Biochemist: A glycine, its backbone unshielded by any side chain, marks the site on our target, a Suppressor of fused-like domain-containing protein from Actinomycetes. The binder is a nanobody, and both chains are numbered sequentially.

Target: MSGYTRLKPEVAGGLGEHTMMDTTVHPPVVTHLHFEVADWLGDCLVQTFPCFLVTTSVGDRLASSGLSGFVPAAAEVTASDLFQDISPNGVLPDLRWLQVTGSAGEDDFGLDEKGQLVVSDQALALLRAGGLQHCRMEEF

Starting nanobody: QVQLQESGGGLVQPGGSLRLSCAASGDTFSIFHRGWYRQSPGKQRELVATINDLGVAYHVYSVKGRFTISRENAKNAWYLQMNSLKPEDTGVYYCHAIDYFNRESWGQGTQVTVSS

Here is the predicted structure of the unmutated complex.
């Protein structure tokens, strides 16, 4: 057991028109995140390439956790037409941008060479407590 | 820029079956959402079914139990199996994709006609 897990969170939507990013590099560098929610399945951690987001409650717990490898930031979050069609009475999730800054296998949150999210056992436990029912996981 | 191509439409009797196919080409790696819409004569285009990257499907109530959306990742294709077809299912069926930048791509449509 490496003490680290590679995660593939659900893709719960896409980048909205207000997103500001530099696509001349790969992965793109995002400076303002607008996330349009589509088919969110309820997990506390979601992705929209190249970004990750967490529910506000998990974001708050992470900010006080002492864990390494991320910077919390604000995101503009809106409902897509698809969200309204699939979840007509659904509540739009309150999400925060989880900017992953760490190295896979070294920090609690890190990216591998393909940009996939890798988390420590401590980070994973915190995320599971917030709800991870649709996230794919494999040992790092 | 994703290009979508439908196939499999046609004329069928009530109670019959058809299978629609959608083939995607271009920058397909950025697609996170795939679906089917239809447009009946004199009506607006409406959602029929969707499938996400995790393989979770949604079907609108009027087709639930009769239609099944599925996908084949290796072929960049998704399908709509339509069973127990009714005259009210008549219309032009469009495949639909949404990418990470929320850009929508539509096929040209394939006609489905359910009539005696």

Structural biologist: That is target Gly14, on a strand facing the nanobody's CDR1 and CDR3 loops. Every structure and outcome here comes from computation, not an assay.

Biochemist: Binder Leu54 in CDR2 rests on target Glu10, and Ile98 in CDR3 grazes target Leu82. Could Leu54Glu with Ile98Trp cost some grip?

Structural biologist: Yes, the predicted grip loosens, and no reliable pose emerges. Glutamate may repel target Glu10, or tryptophan may be too bulky.

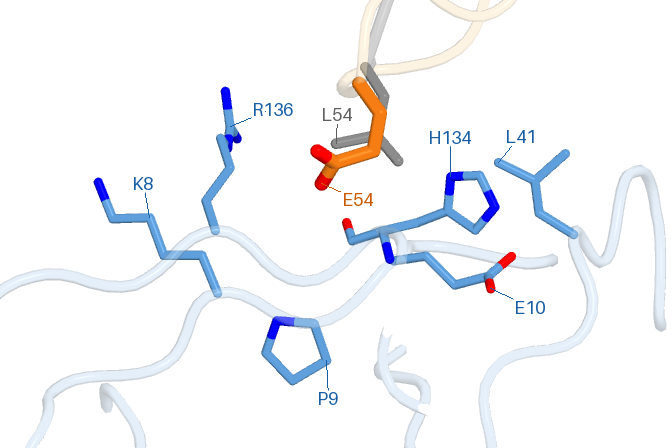
Leu54Glu near target Glu10 and Leu41, with the old side chain gray, the new orange and target residues blue. Throughout, dashed lines are the polar contacts of just the one model drawn; the text goes by what most predictions agree on, which may be fewer bonds.

Biochemist: Binder His33 and Tyr58 touch the target's helical Leu82 and Ile86, respectively. Does His33Phe with Tyr58Asn bind more strongly than the starting design?

Structural biologist: No, it is predicted weaker, with an uncertain placement. Asparagine may cover target Ile86 less well than a ring.

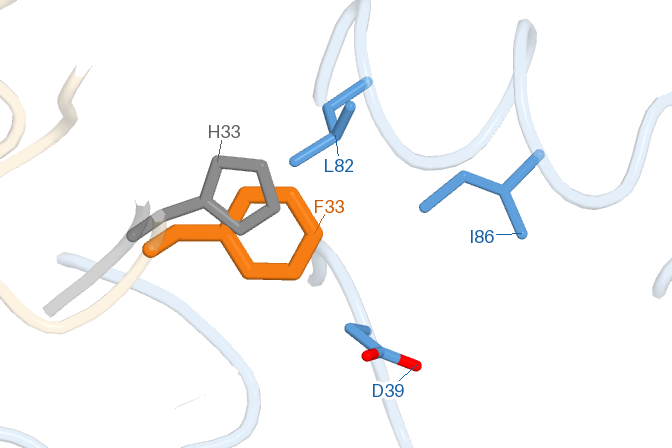
His33Phe near target Asp39 and Leu82.

Biochemist: I only have budget for improvements. Does Thr50Asn with Phe101Trp qualify? Thr50 brushes target Leu82 and Ile86; Phe101 lies against target Leu15 and Met21.

Structural biologist: It doesn't; predicted binding is flat. Asn50 hydrogen-bonds to target Asp39 and binder Asp53 pairs with target Lys8, but Trp101 keeps only Met21. Gains and losses may cancel.

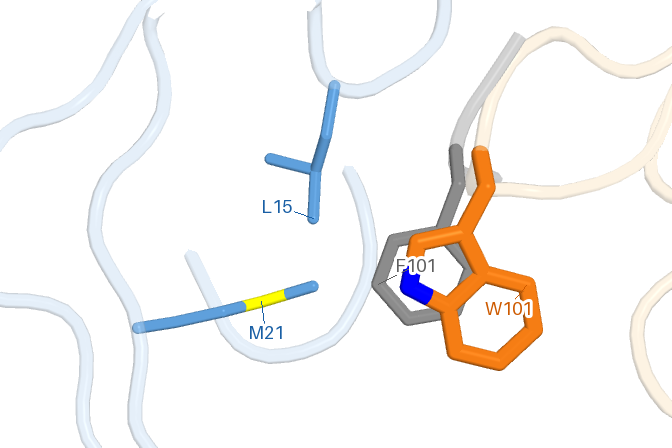
Phe101Trp beside target Leu15 and Met21.

Biochemist: Binder Phe32 covers target Val11, Gly13, Gly14 and Ala38. True or false: Phe32Lys with Leu54Val costs binding.

Structural biologist: True, in the prediction, and no convincing pose forms. Glycines leave a flat surface that probably suits a ring better than a flexible, charged chain.

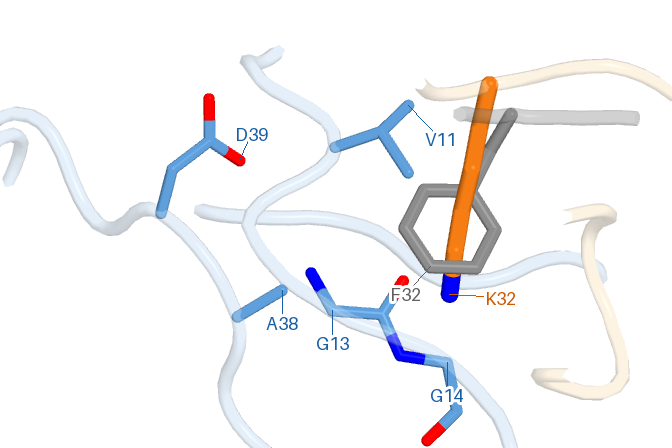
Phe32Lys over target Val11, Gly13, Gly14 and Ala38.

Biochemist: Binder Arg34 makes no lasting target contact. Could Arg34Lys, with Phe101Tyr beside target Leu15 and Met21, loosen the grip?

Structural biologist: No, the modelled grip stays as before, so we keep the starting design. Tyr101 preserves both contacts, as a similar ring might, though binder Asn102 loses its bonds to the target backbone.

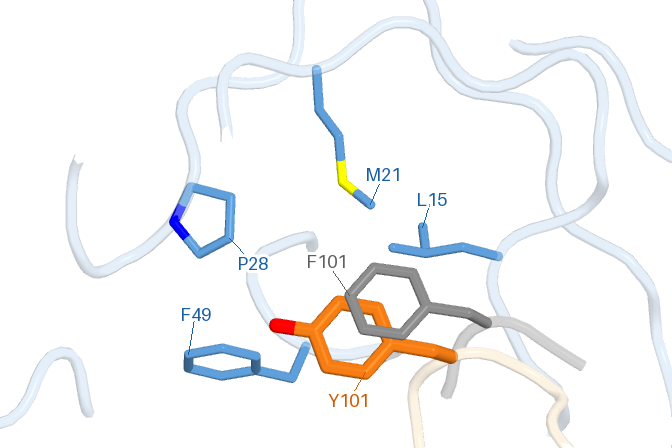
Phe101Tyr beside target Leu15 and Met21.

Biochemist: Is Phe32Tyr with Leu54Pro, at the glycine patch and target Glu10, stronger than the best design so far?

Structural biologist: Yes, it is predicted stronger, and both edits carry forward. Tyr32 covers the same patch, Pro54 adds target Leu41 and His134, and binder Asp53 bonds to the backbone of target Val11. Proline may steady CDR2, although neither edit is isolated.

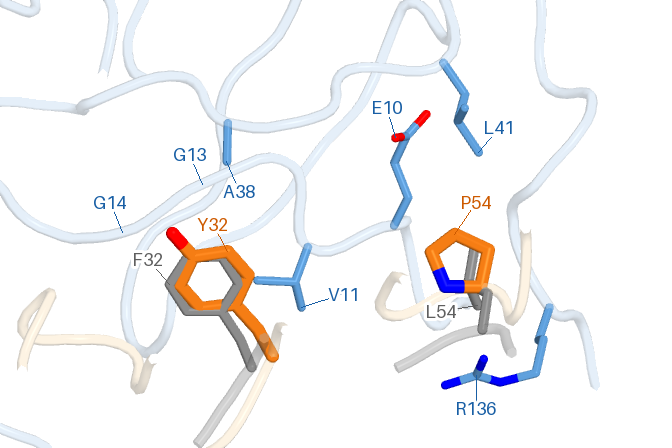
Phe32Tyr and Leu54Pro near target Glu10, Val11, Gly14 and Leu41.

Biochemist: Binder Tyr100 touches target Phe49 and bonds backbone to backbone with target Leu15. Does Tyr100Leu, with Tyr32Ser on the glycine patch, earn my budget?

Structural biologist: It doesn't; predicted binding falls sharply, leaving no dependable pose. Serine may leave the patch bare, but two rings go at once.

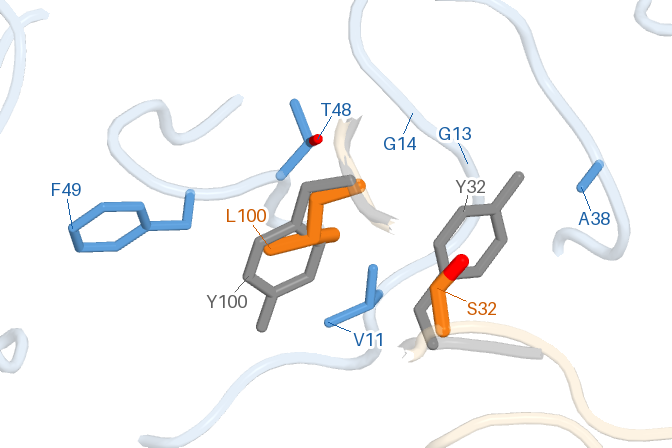
Tyr100Leu and Tyr32Ser, laid onto the earlier pose, near target Gly14 and Phe49.

Biochemist: Binder Thr50 and Ile98 only skim the target's helical patch. True or false: Thr50Ile with Ile98Leu sacrifices binding.

Structural biologist: True, computed binding drops. Ile50 packs against target Leu82 and Ile86, while Leu98 has no stable contact. Binder Asp53 loses its backbone bond and Pro54 leaves target Glu10, suggesting that CDR2 shifts.

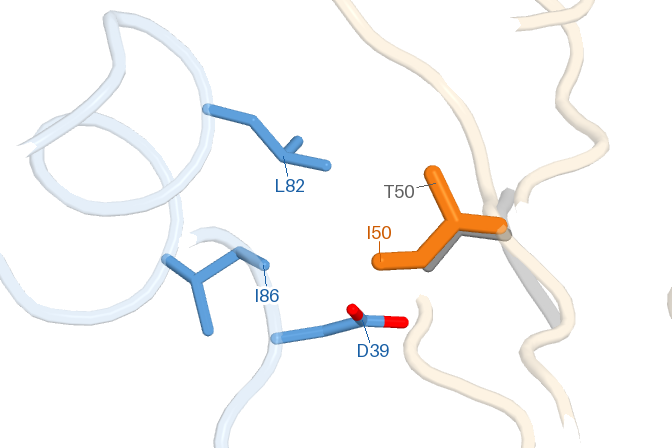
Thr50Ile near target Leu82 and Ile86.

Biochemist: Could Tyr100Phe with Phe101Arg weaken the hold? The old rings meet target Phe49, Leu15 and Met21.

Structural biologist: No, the predicted hold tightens, making this the best design so far. Phe100 keeps the backbone bond and touches target Val11, Thr48 and Phe49, while Arg101 touches only Met21. Shedding the hydroxyl may suit that largely nonpolar spot, but the credit is unresolved.

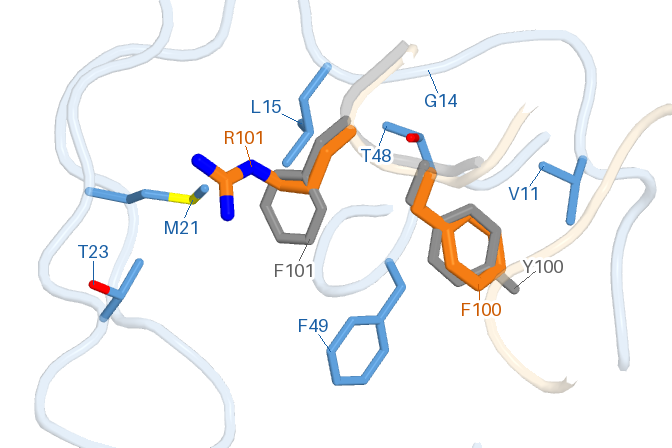
Tyr100Phe and Phe101Arg near target Met21, Thr48 and Phe49.

Biochemist: Binder Tyr32 now also bonds to the backbone of target Gly14, and Tyr58 still meets target Ile86. Is Tyr32Arg with Tyr58Trp stronger?

Structural biologist: No, it is predicted far weaker and finds no trustworthy pose. Arginine may suit the glycine patch poorly, or tryptophan may crowd the helix.

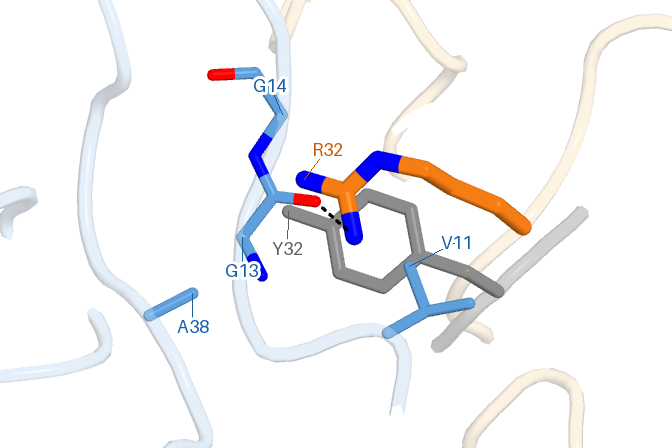
Tyr32Arg over target Val11, Gly13, Gly14 and Ala38.

Biochemist: Binder Asn102 bonds to target Glu36 and the backbone of Gly14 and Leu15. Is Asn102Thr, with Tyr32Ile on the glycine patch, worth funding?

Structural biologist: No, predicted binding goes down steeply. Thr102 keeps the Glu36 and Leu15 bonds, but Ile32 reaches only target Val11 and Gly13. Both bonds to Gly14 vanish and binder Asp53 leaves Val11, so the hold on this strand probably suffers.

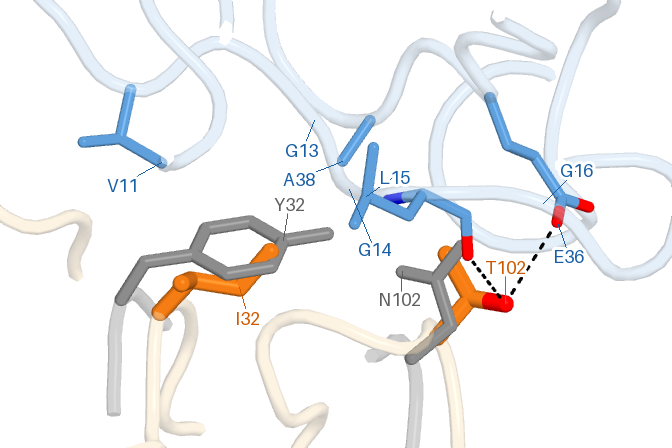
Asn102Thr and Tyr32Ile near target Gly13, Gly14 and Glu36.

Biochemist: Binder Val56 touches target Leu41, and Arg101 touches target Met21. True or false: Val56Asp with Arg101Pro costs binding.

Structural biologist: True, the predicted loss is large. Asp56 bonds to target His134 and Pro101 to the target's Leu15 backbone, yet binder Asn52 loses target Asp39 and Tyr32 loses Ala38. A charge against Leu41 or a stiffened CDR3 could be responsible.

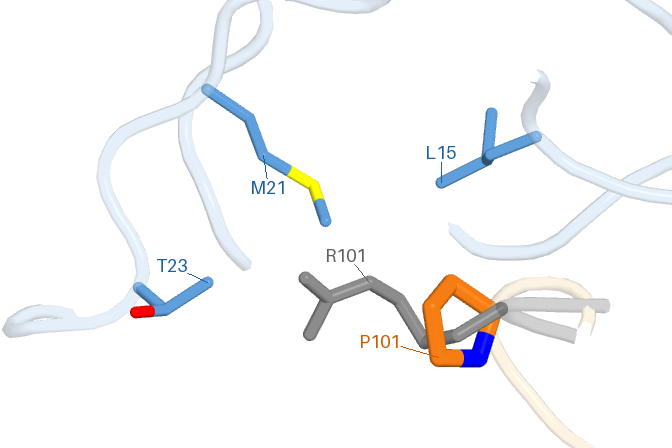
Arg101Pro near target Leu15 and Met21.

Biochemist: Binder Pro54 nestles against target Glu10, Leu41 and His134. Could Pro54Arg, with Tyr32Lys on the glycine patch, cost grip?

Structural biologist: Yes, the modelled grip loosens greatly, and the pose is unresolved. Any attraction to target Glu10 apparently cannot offset losing both rings.

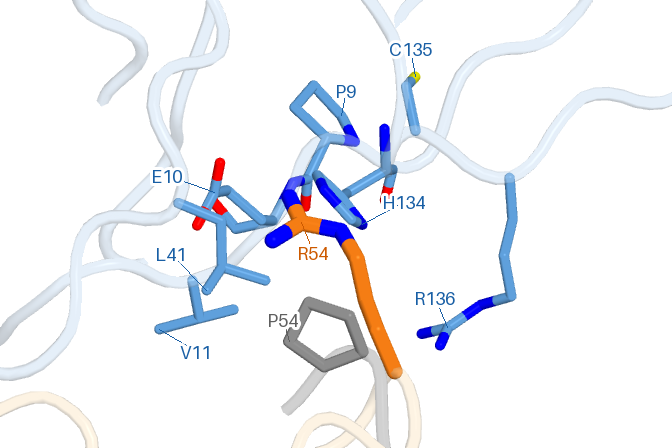
Pro54Arg, laid onto the earlier pose, near target Glu10, Leu41 and His134.

Biochemist: Binder Asp53 bonds to the target's Val11 backbone, and Phe100 touches target Val11, Thr48 and Phe49. Is Asp53Asn with Phe100Tyr stronger?

Structural biologist: No, it is predicted much weaker, without a credible pose. Earlier designs tolerate Tyr100, so suspicion falls on losing the aspartate, probably the better hydrogen-bond acceptor.

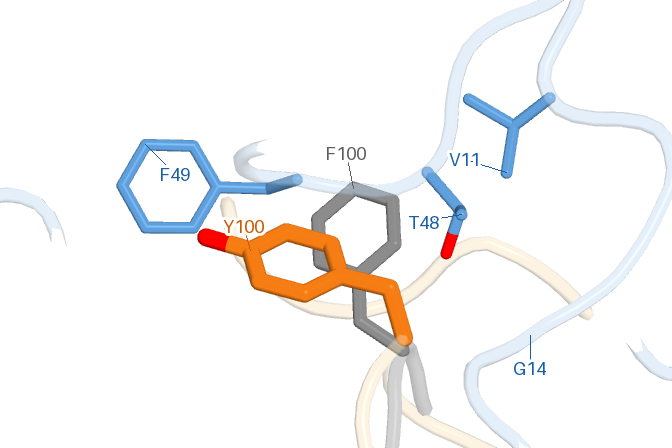
Phe100Tyr near target Val11, Thr48 and Phe49.

Biochemist: Does Asp53Ile with Pro54Asn qualify for my budget? Those residues hold target Val11, Glu10, Leu41 and His134.

Structural biologist: It doesn't; computed binding drops heavily. Ile53 touches Val11, but its side chain cannot hydrogen-bond. Asn54 trades proline's packing for a bond to the target's His134 backbone, apparently too little compensation.

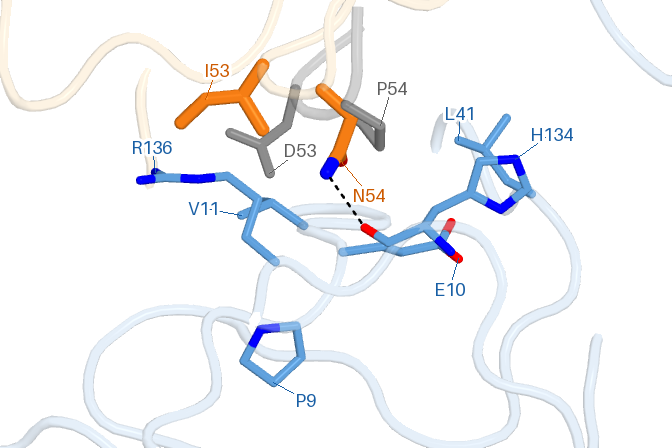
Pro54Asn and Asp53Ile near target Glu10, Val11 and His134.

Biochemist: True or false: Ile98Leu with Phe100Gly costs binding. Ile98 grazes target Leu82, while Phe100 has its ring contacts and its backbone bond to target Leu15.

Structural biologist: False; it gains predicted binding, and both edits stay. Leu98 brushes target Ala38 and Leu82, and Gly100 keeps only the backbone bond. Binder His33 gains a bond to target Asp39, while Asn102 switches a backbone bond from target Leu15 to Glu36. Glycine may let CDR3 settle differently, though neither edit appears alone.

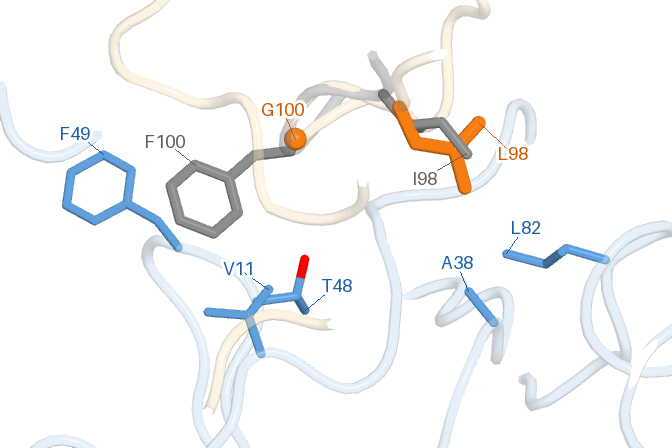
Phe100Gly and Ile98Leu near target Ala38, Phe49 and Leu82.

Biochemist: Which candidate is best overall?

Structural biologist: That one, with a confidently modelled interface and far better predicted binding than the start. It carries Phe32Tyr, Leu54Pro, Ile98Leu, Phe100Gly (originally tyrosine) and Phe101Arg.

Final nanobody: QVQLQESGGGLVQPGGSLRLSCAASGDTFSIYHRGWYRQSPGKQRELVATINDPGVAYHVYSVKGRFTISRENAKNAWYLQMNSLKPEDTGVYYCHALDGRNRESWGQGTQVTVSS

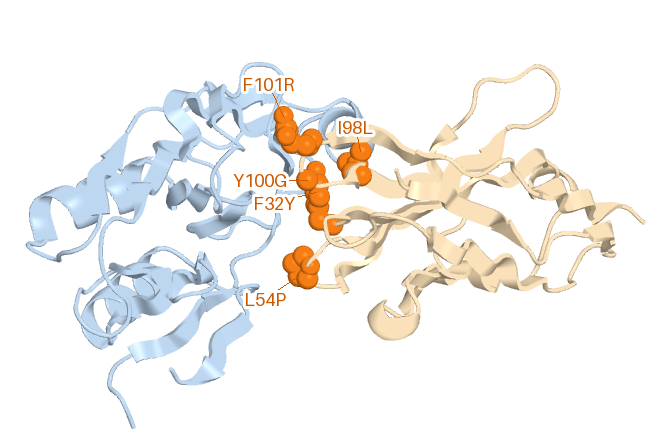
The final complex, target pale blue and binder pale orange, with side chains that differ from the start as orange spheres.

Biochemist: What does this target want from a binder?

Structural biologist: The predictions favor an aromatic ring at binder position 32 over the glycines, with Asp53 bonding to the target's Val11 backbone and Pro54 against target Leu41 and His134. Binder His33 and Asn52 supply polar partners for target Asp39, as Asn102 does for target Gly14 and Glu36. Binder Val56 and Tyr58 cover target Leu41 and Ile86. Position 100 keeps its backbone bond without needing a ring, and 101 accepts aromatics or arginine beside target Met21.

Because edits come in pairs, the warnings are inferences: avoid nonaromatic residues at 32, replacing Asp53, charges at 54 or 56, and new contacts that come at the expense of the existing hydrogen bonds from CDR2.